Client: The target is the N-terminal of MaoC-like dehydratase domain-containing protein.

Target sequence: MSISDGPYYEDMQKGLIFPAPPAVVLDSGLASVYQSIAGEALPLVLDPKLCGEVTGIEQRIVSPGLLLHLSIGASTVATKKVIANLFYRNVRILRPVFLGEVLHTTTEVVALQDSHSTGKGVLRGKVLLKITTYANDEKSLSIIELRWFVLKVRNYQVTMMTLARIRN

Starting minibinder: SFDVEKEFKKIKEKFVEELNENNISPQEKAKLVSIFKQMVKAFKELVESSEDNDDSFFKSSFFYIEVMEMYLNWLLEVVKYAKS

Folding the sequences together gives this model.
């Protein structure tokens, strides 16, 4: 992986795991900021009395939307040179996560596919990523993300890659 | 265009089937279905507020469906946790 400006498609290989960015503490302040920005009104998250009545759980549950946004944001260590995101698949929350827990996220390259080539070589490729988020070091969210990156090959002019659009 | 309401109806039906398979009482089921409907409304408002963003993945109809299935999965995991 290039320290200077990667990762590019050629820096990736099946099984590569990007280290987690700095962990995030899920405190009430973060939850309140997310709610105000996203306008989220989930009763189980916002109303502890209702949550207790329905589920018997007295701890405040963290919004699944907040977990997803934090997980995708943490995956950007692998996607700095992405041209296009194609889709997400198999997004699963494996257990509820509560205020006070600490999140970290790892991103793994599951598959690669050369996408656009010339007689002079590969210009871009598609990368399938697996994103896994842990709360207090216990797996809490798993995303199988198929992102087809149109990534530039090292030494390719950036201007050409920024003009590309995904044709599916 | 793509029929988002039809897809949400399918997701709701799948959610109710999962509740029946987990032996959820009729009273609990009614409350959970009401909460699910509120989550769908909140999510639609979130997505609509971000439509001016040029990030293409929020504009994909498949992304909306994946996120709603995640919310369904999350709600079921909350119920399972409460019963363990």
């Amino acid at each position: 992986m290039s320290i200077s400006d990667g990762p590019y498609y050629e820096d990736m290989q099946k099984g590569l795991i990007f280290p987690a960015p700095p962990a995030v503490v899920l405190d009430s302040g973060l939850a309140s900021v997310y709610q105000s920005i996203a306008g989220e009104a989930l009763p189980l998250v916002l109303d502890p009395k209702l949550c207790g009545e329905v589920t018997g759980i007295e701890q405040r549950i963290v919004s699944p939307g907040l977990l997803l946004h934090l997980s995708i944001g943490a995956s950007t260590v692998a996607t700095k040179k992405v041209i296009a995101n194609l889709f997400y698949r198999n997004v699963r929350i494996l257990r509820p996560v509560f205020l006070g827990e600490v999140l970290h996220t790892t991103t793994e390259v599951v598959a690669l596919q050369d996408s656009h080539s010339t007689g002079k070589g590969v210009l871009r490729g598609k990368v399938l990523l697996k994103i896994t988020t842990y709360a207090n070091d216990e797996k809490s969210l798993s995303i199988i993300e198929l992102r087809w990156f149109v990534l530039k090959v090292r030494n390719y002019q950036v201007t050409m890659m920024t003009l590309a659009r995904i044709r599916n | 265009s793509f029929d988002v309401e039809k897809e949400f109806k399918k997701i709701k039906e799948k959610f109710v089937e999962e509740l029946n398979e987990n032996n959820i009482s009729p009273q609990e089921k009614a409350k959970l279905v009401s909460i699910f409907k509120q989550m769908v409304k909140a999510f639609k408002e979130l997505v609509e507020s971000s439509e001016d963003n040029d990030d293409s993945f929020f504009k994909s109809s498949f992304f909306y469906i994946e996120v709603m299935e995640m919310y369904l999965n999350w709600l079921l995991e909350v119920v399972k946790y409460a019963k363990s």

Consultant: All structures and binding effects here are computed predictions, not measurements.

Client: In the first trial, does the binder bind better with M39I+F62R?

Consultant: Yes, it is predicted to, and this becomes the incumbent. On binder helix 2, I39 keeps methionine's contact with target L42. On helix 3, F62 has no steady partner, while R62 sits near target R89, where like charges should repel. Binder loop residues F57 and F58 gain packing on target N85, F87 and Y88, so the benefit may be indirect.

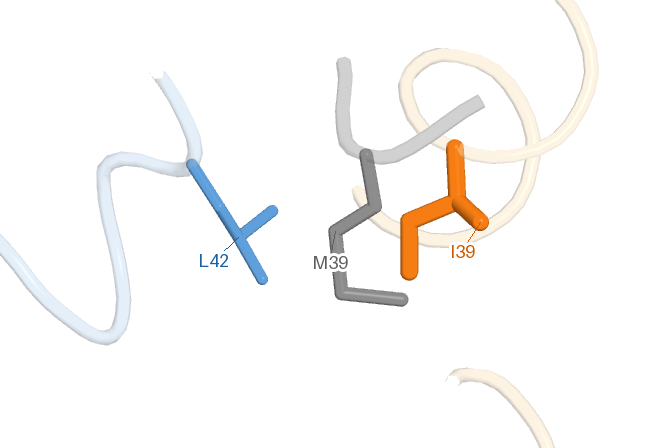
M39I beside target L42, with the old side chain gray, the new one orange and the target blue. Each close-up shows one of several predicted models, with close polar atoms joined by dashes; only those that persist from model to model count as bonds in the text.

Client: What's the verdict on I39P+E77D?

Consultant: Very unfavourable, with far weaker predicted binding. Binder I39 and E77 rest against target L42 and L94 in the incumbent, but the variant has no reliable placement. Proline may disrupt helix 2, and the shorter aspartate may lose reach.

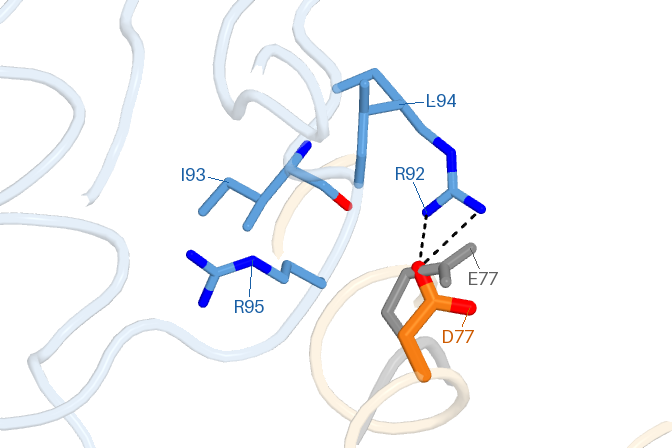
E77D with target R92, I93, L94 and R95.

Client: Would you keep the I35F+F43S+K59Y variant or drop it?

Consultant: Keep it as the new incumbent; modelled binding improves. On helix 2, I35 only grazes the target, whereas F35 packs against target P43, L44, L50 and V54, plausibly filling a hydrophobic patch. In the binder loop, Y59 reaches target L86 and F87, where lysine has no steady contact. Binder position 43 stays off the interface. No single substitution can take the credit.

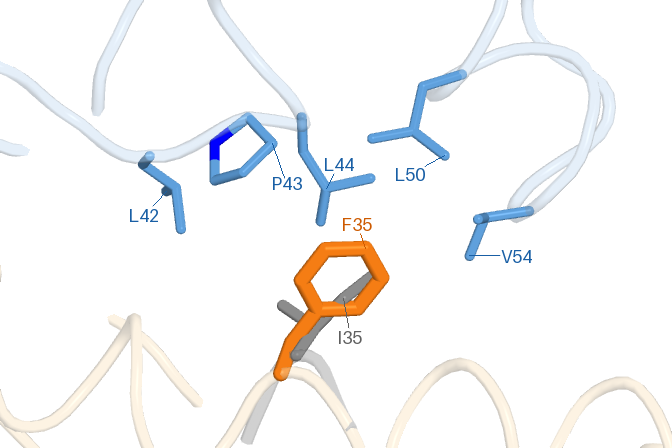
I35F with target L42, P43, L44, L50 and V54.

Client: Is binding lost with Y71K+V78I?

Consultant: Yes, predicted binding declines. On helix 3, Y71 covers target L42 and P64, but lysine retains only P64. I78 meets target T55, I61 and P96, just as valine does. Trading a ring for a charge beside nonpolar residues seems the likelier cost.

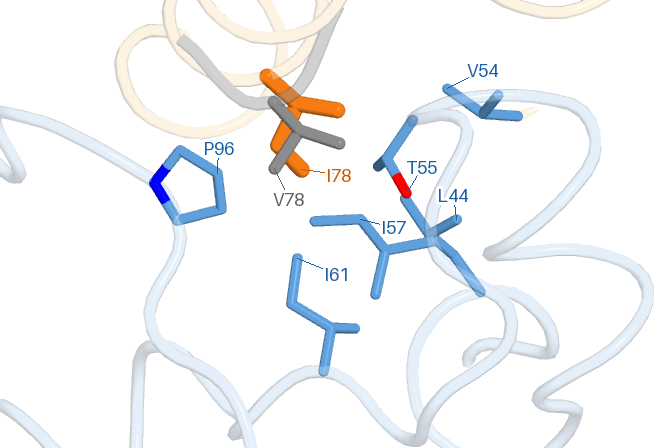
V78I with target T55, I57, I61 and P96.

Client: Does the binder do better with D55S+E66I+W74L?

Consultant: No, it is predicted to do far worse, and its pose shifts. On helix 3, L74 gains target P96 but loses tryptophan's contacts with L42, L44 and V45. I66 finds nonpolar partners but gives up glutamate's hydrogen bond to the target's N90 backbone. Either loss could matter. Binder loop position 55 has no steady contact before or after.

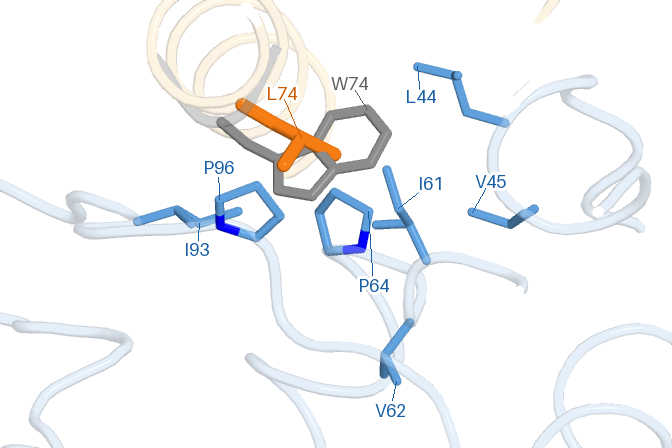
W74L with target L44, V45, I61, P64, I93 and P96.

Client: What's the verdict on F35D+S49D?

Consultant: Unfavourable, with much weaker computed binding. D35 hydrogen-bonds to the target's L44 backbone but loses L50 and V54, and a carboxylate is probably costly to bury there. Further along helix 2, D49 loses serine's hydrogen bond to target H69.

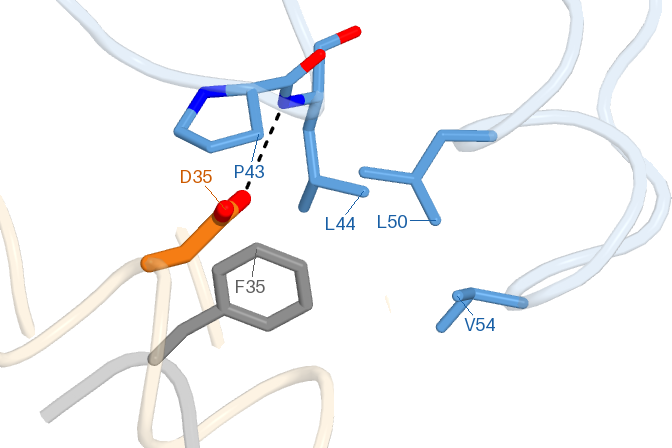
F35D with target P43, L44, L50 and V54.

Client: Would you keep or drop Y59W+M70F?

Consultant: Drop it; predicted binding suffers badly. W59 loses tyrosine's hold on target L86 and F87. On helix 3, F70 touches the same target residues as methionine: P64, L68, V91 and I93. However, binder E66 loses target R89 and N90, so the rigid ring may fit less well than a flexible chain.

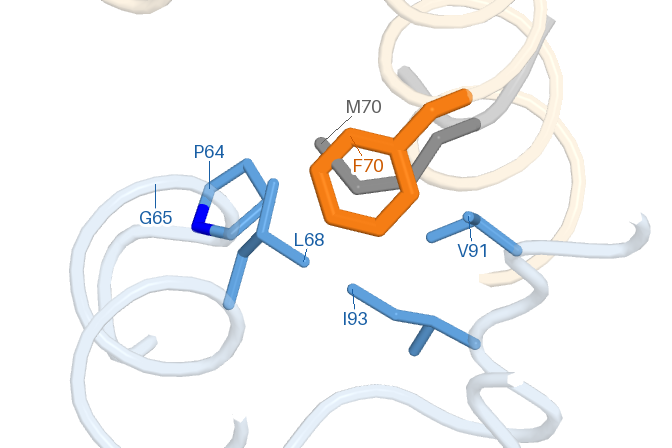
M70F with target P64, G65, L68, V91 and I93.

Client: Is binding lost with I39H+E69M?

Consultant: Yes, modelled binding declines sharply. H39 packs against target L42, which isoleucine now only brushes, and position 69 on helix 3 stays out of contact. These local contacts don't explain the drop, though binder Q38, L46 and V78 all lose some packing elsewhere.

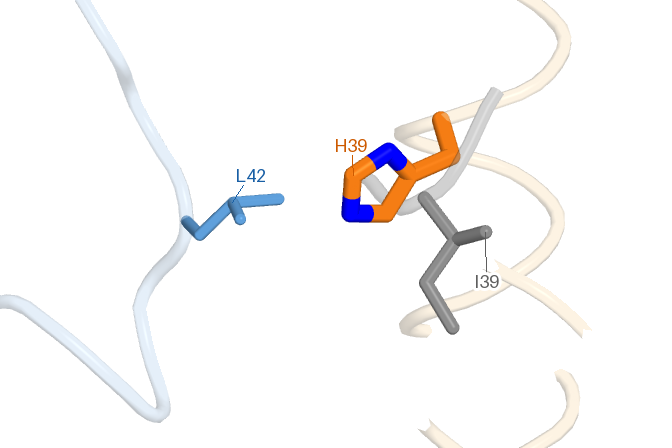
I39H with target L42.

Client: Does the binder bind better with Y71E+V78Q+A82N?

Consultant: No, the prediction is far worse, with no dependable bound arrangement. In the incumbent, these helix 3 residues cover target L42, P64, T55, I61, P96 and I57. Charged or polar replacements probably suit that largely nonpolar surface poorly.

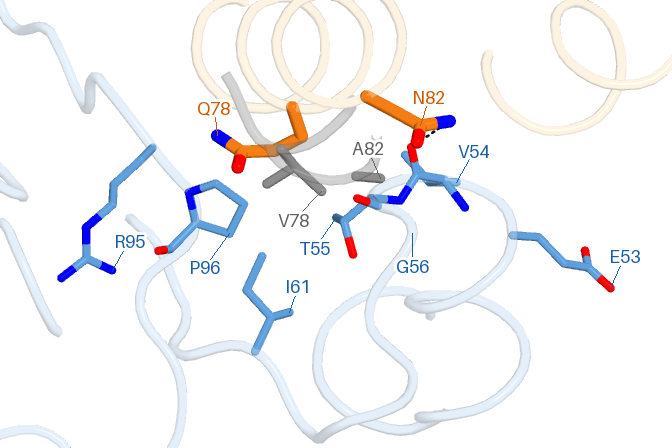
V78Q+A82N with target V54, T55, G56, I61 and P96.

Client: What's the verdict on F63I+Y71G+A82L?

Consultant: Unfavourable: expected binding is far weaker, and the new contacts are uncertain. Beforehand, binder F63 meets target Y88, Y71 meets L42 and P64, and A82 meets I57. Helix 3 loses two rings, glycine may loosen it, and leucine may crowd its end.

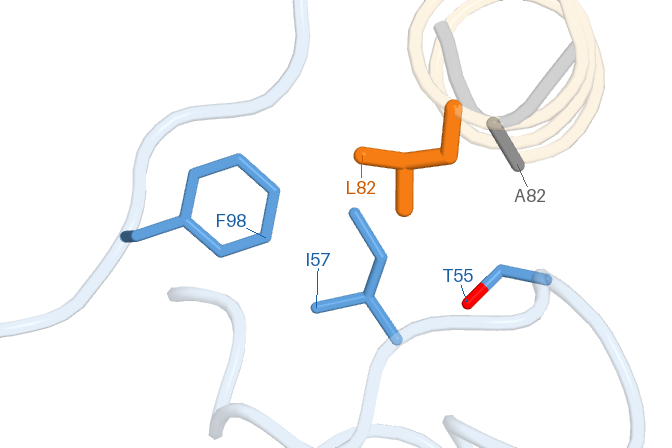
A82L with target T55, I57 and F98.

Client: Would you keep or drop L46A+E69K+Y81F?

Consultant: Drop it; computed binding suffers greatly. On helix 2, A46 loses leucine's packing against target G65 and L68. Binder position 69 still has no steady partner. Near the end of helix 3, F81 keeps tyrosine's contacts with target I57, P96 and F98 and adds T55. That makes the shortened side chain at 46 the main suspect.

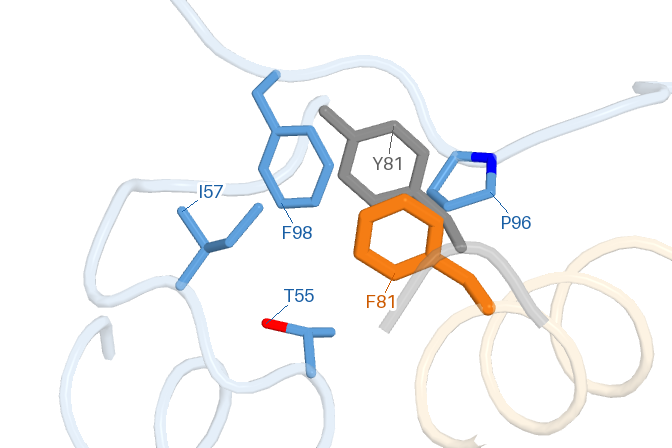
Y81F with target T55, I57, P96 and F98.

Client: Is binding lost with E28Q+Y64F?

Consultant: No, a gain is predicted, and this becomes the incumbent. On helix 2, E28 has no steady contact, while Q28 hydrogen-bonds to the target's V54 backbone. An amide can donate a hydrogen bond where a carboxylate cannot, which may explain it. Position 64 on helix 3 stays off the target, but could contribute indirectly.

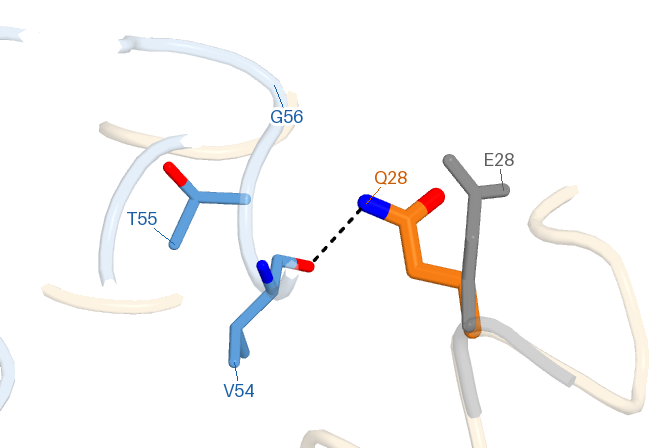
E28Q with target V54, T55 and G56.

Client: Does the binder do better with F63N+Y71E?

Consultant: No, far worse in the prediction. F63 now only skims target Y88, whereas N63 packs against it and bonds to its backbone. But E71 loses tyrosine's contact with target L42, and binder L46 leaves target G65 and L68. The lost packing apparently outweighs the new bond.

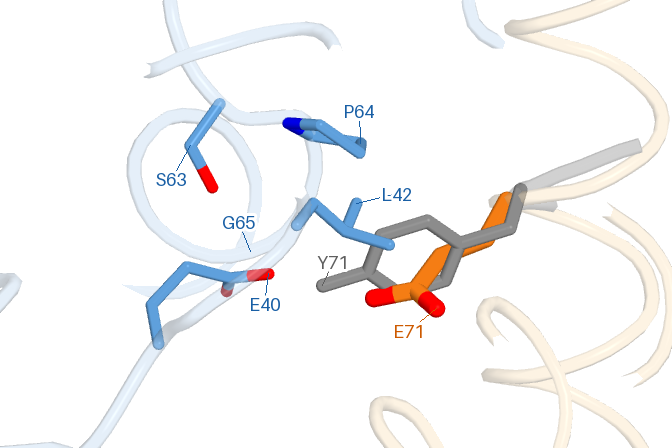
Y71E with target E40, L42, S63, P64 and G65.

Client: What's the verdict on K31Y+Y71E?

Consultant: Unfavourable, with far weaker modelled binding. On helix 2, Y31 keeps target V54 and adds L50, but forfeits lysine's hydrogen bond to the E53 backbone. E71 loses target L42 and scarcely reaches P64; nearby target E40 may also repel it.

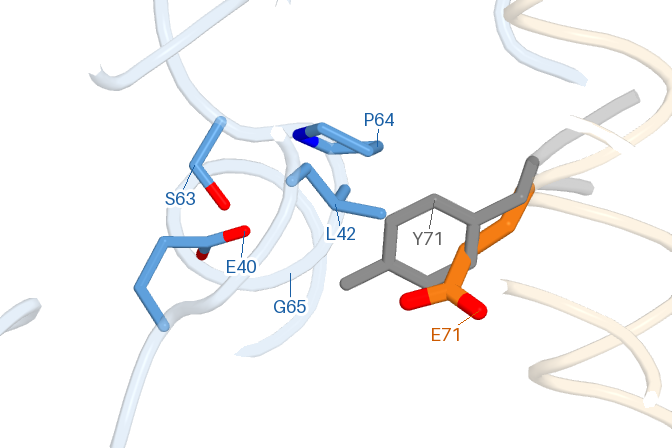
Y71E beside target E40, L42, S63, P64 and G65.

Client: Would you keep or drop F35Y+E77D?

Consultant: Drop it; predicted binding suffers heavily. Y35 retains target P43 but loses L44, L50 and V54, suggesting that the patch accommodates a hydroxyl poorly. D77 only grazes target L94, where glutamate packs, so both substitutions may contribute.

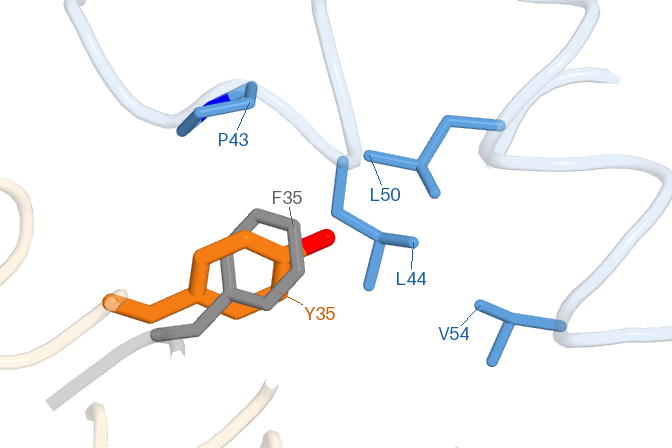
F35Y with target P43, L44, L50 and V54.

Client: Which design is best overall?

Consultant: The incumbent carrying M39I+F62R, I35F+F43S+K59Y and E28Q+Y64F. It is predicted to bind far better than the start, with a confidently modelled interface.

Final sequence: SFDVEKEFKKIKEKFVEELNENNISPQQKAKLVSFFKQIVKASKELVESSEDNDDSFFYSSRFFIEVMEMYLNWLLEVVKYAKS

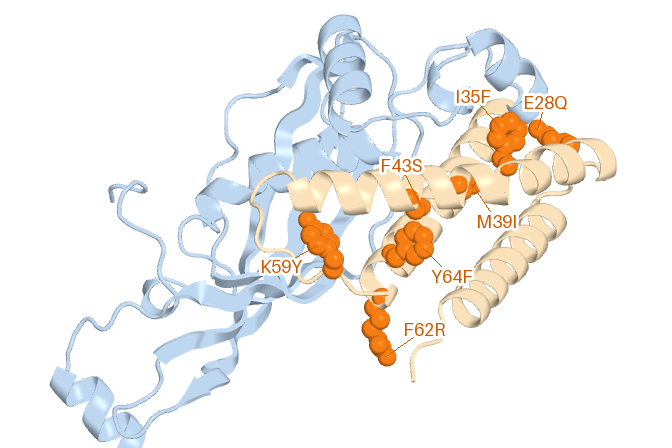
The final complex, with the target pale blue, the binder pale orange and side chains that differ from the start as orange spheres.

Client: What does this target want from a binder?

Consultant: The predictions favour a broad hydrophobic face across two helices. On helix 2, that means phenylalanine at 35 for target P43, L44, L50 and V54, and leucine at 46 for G65 and L68. On helix 3, it means flexible M70 and aromatic Y71 and W74 around target P64, then nonpolar V78, aromatic Y81 and small A82 around target I57.

They also favour polar side chains that reach the target's backbone: binder Q28 to V54, K31 to E53, E66 to N90 and N73 to I93.

They argue against charge or a hydroxyl at binder position 35, proline or histidine at 39, charge or glycine at 71, and shorter side chains at 46, 74 or 77. An added hydrogen bond does not rescue variants that give up nonpolar packing. Since every trial combines substitutions, each preference for a single position remains an inference.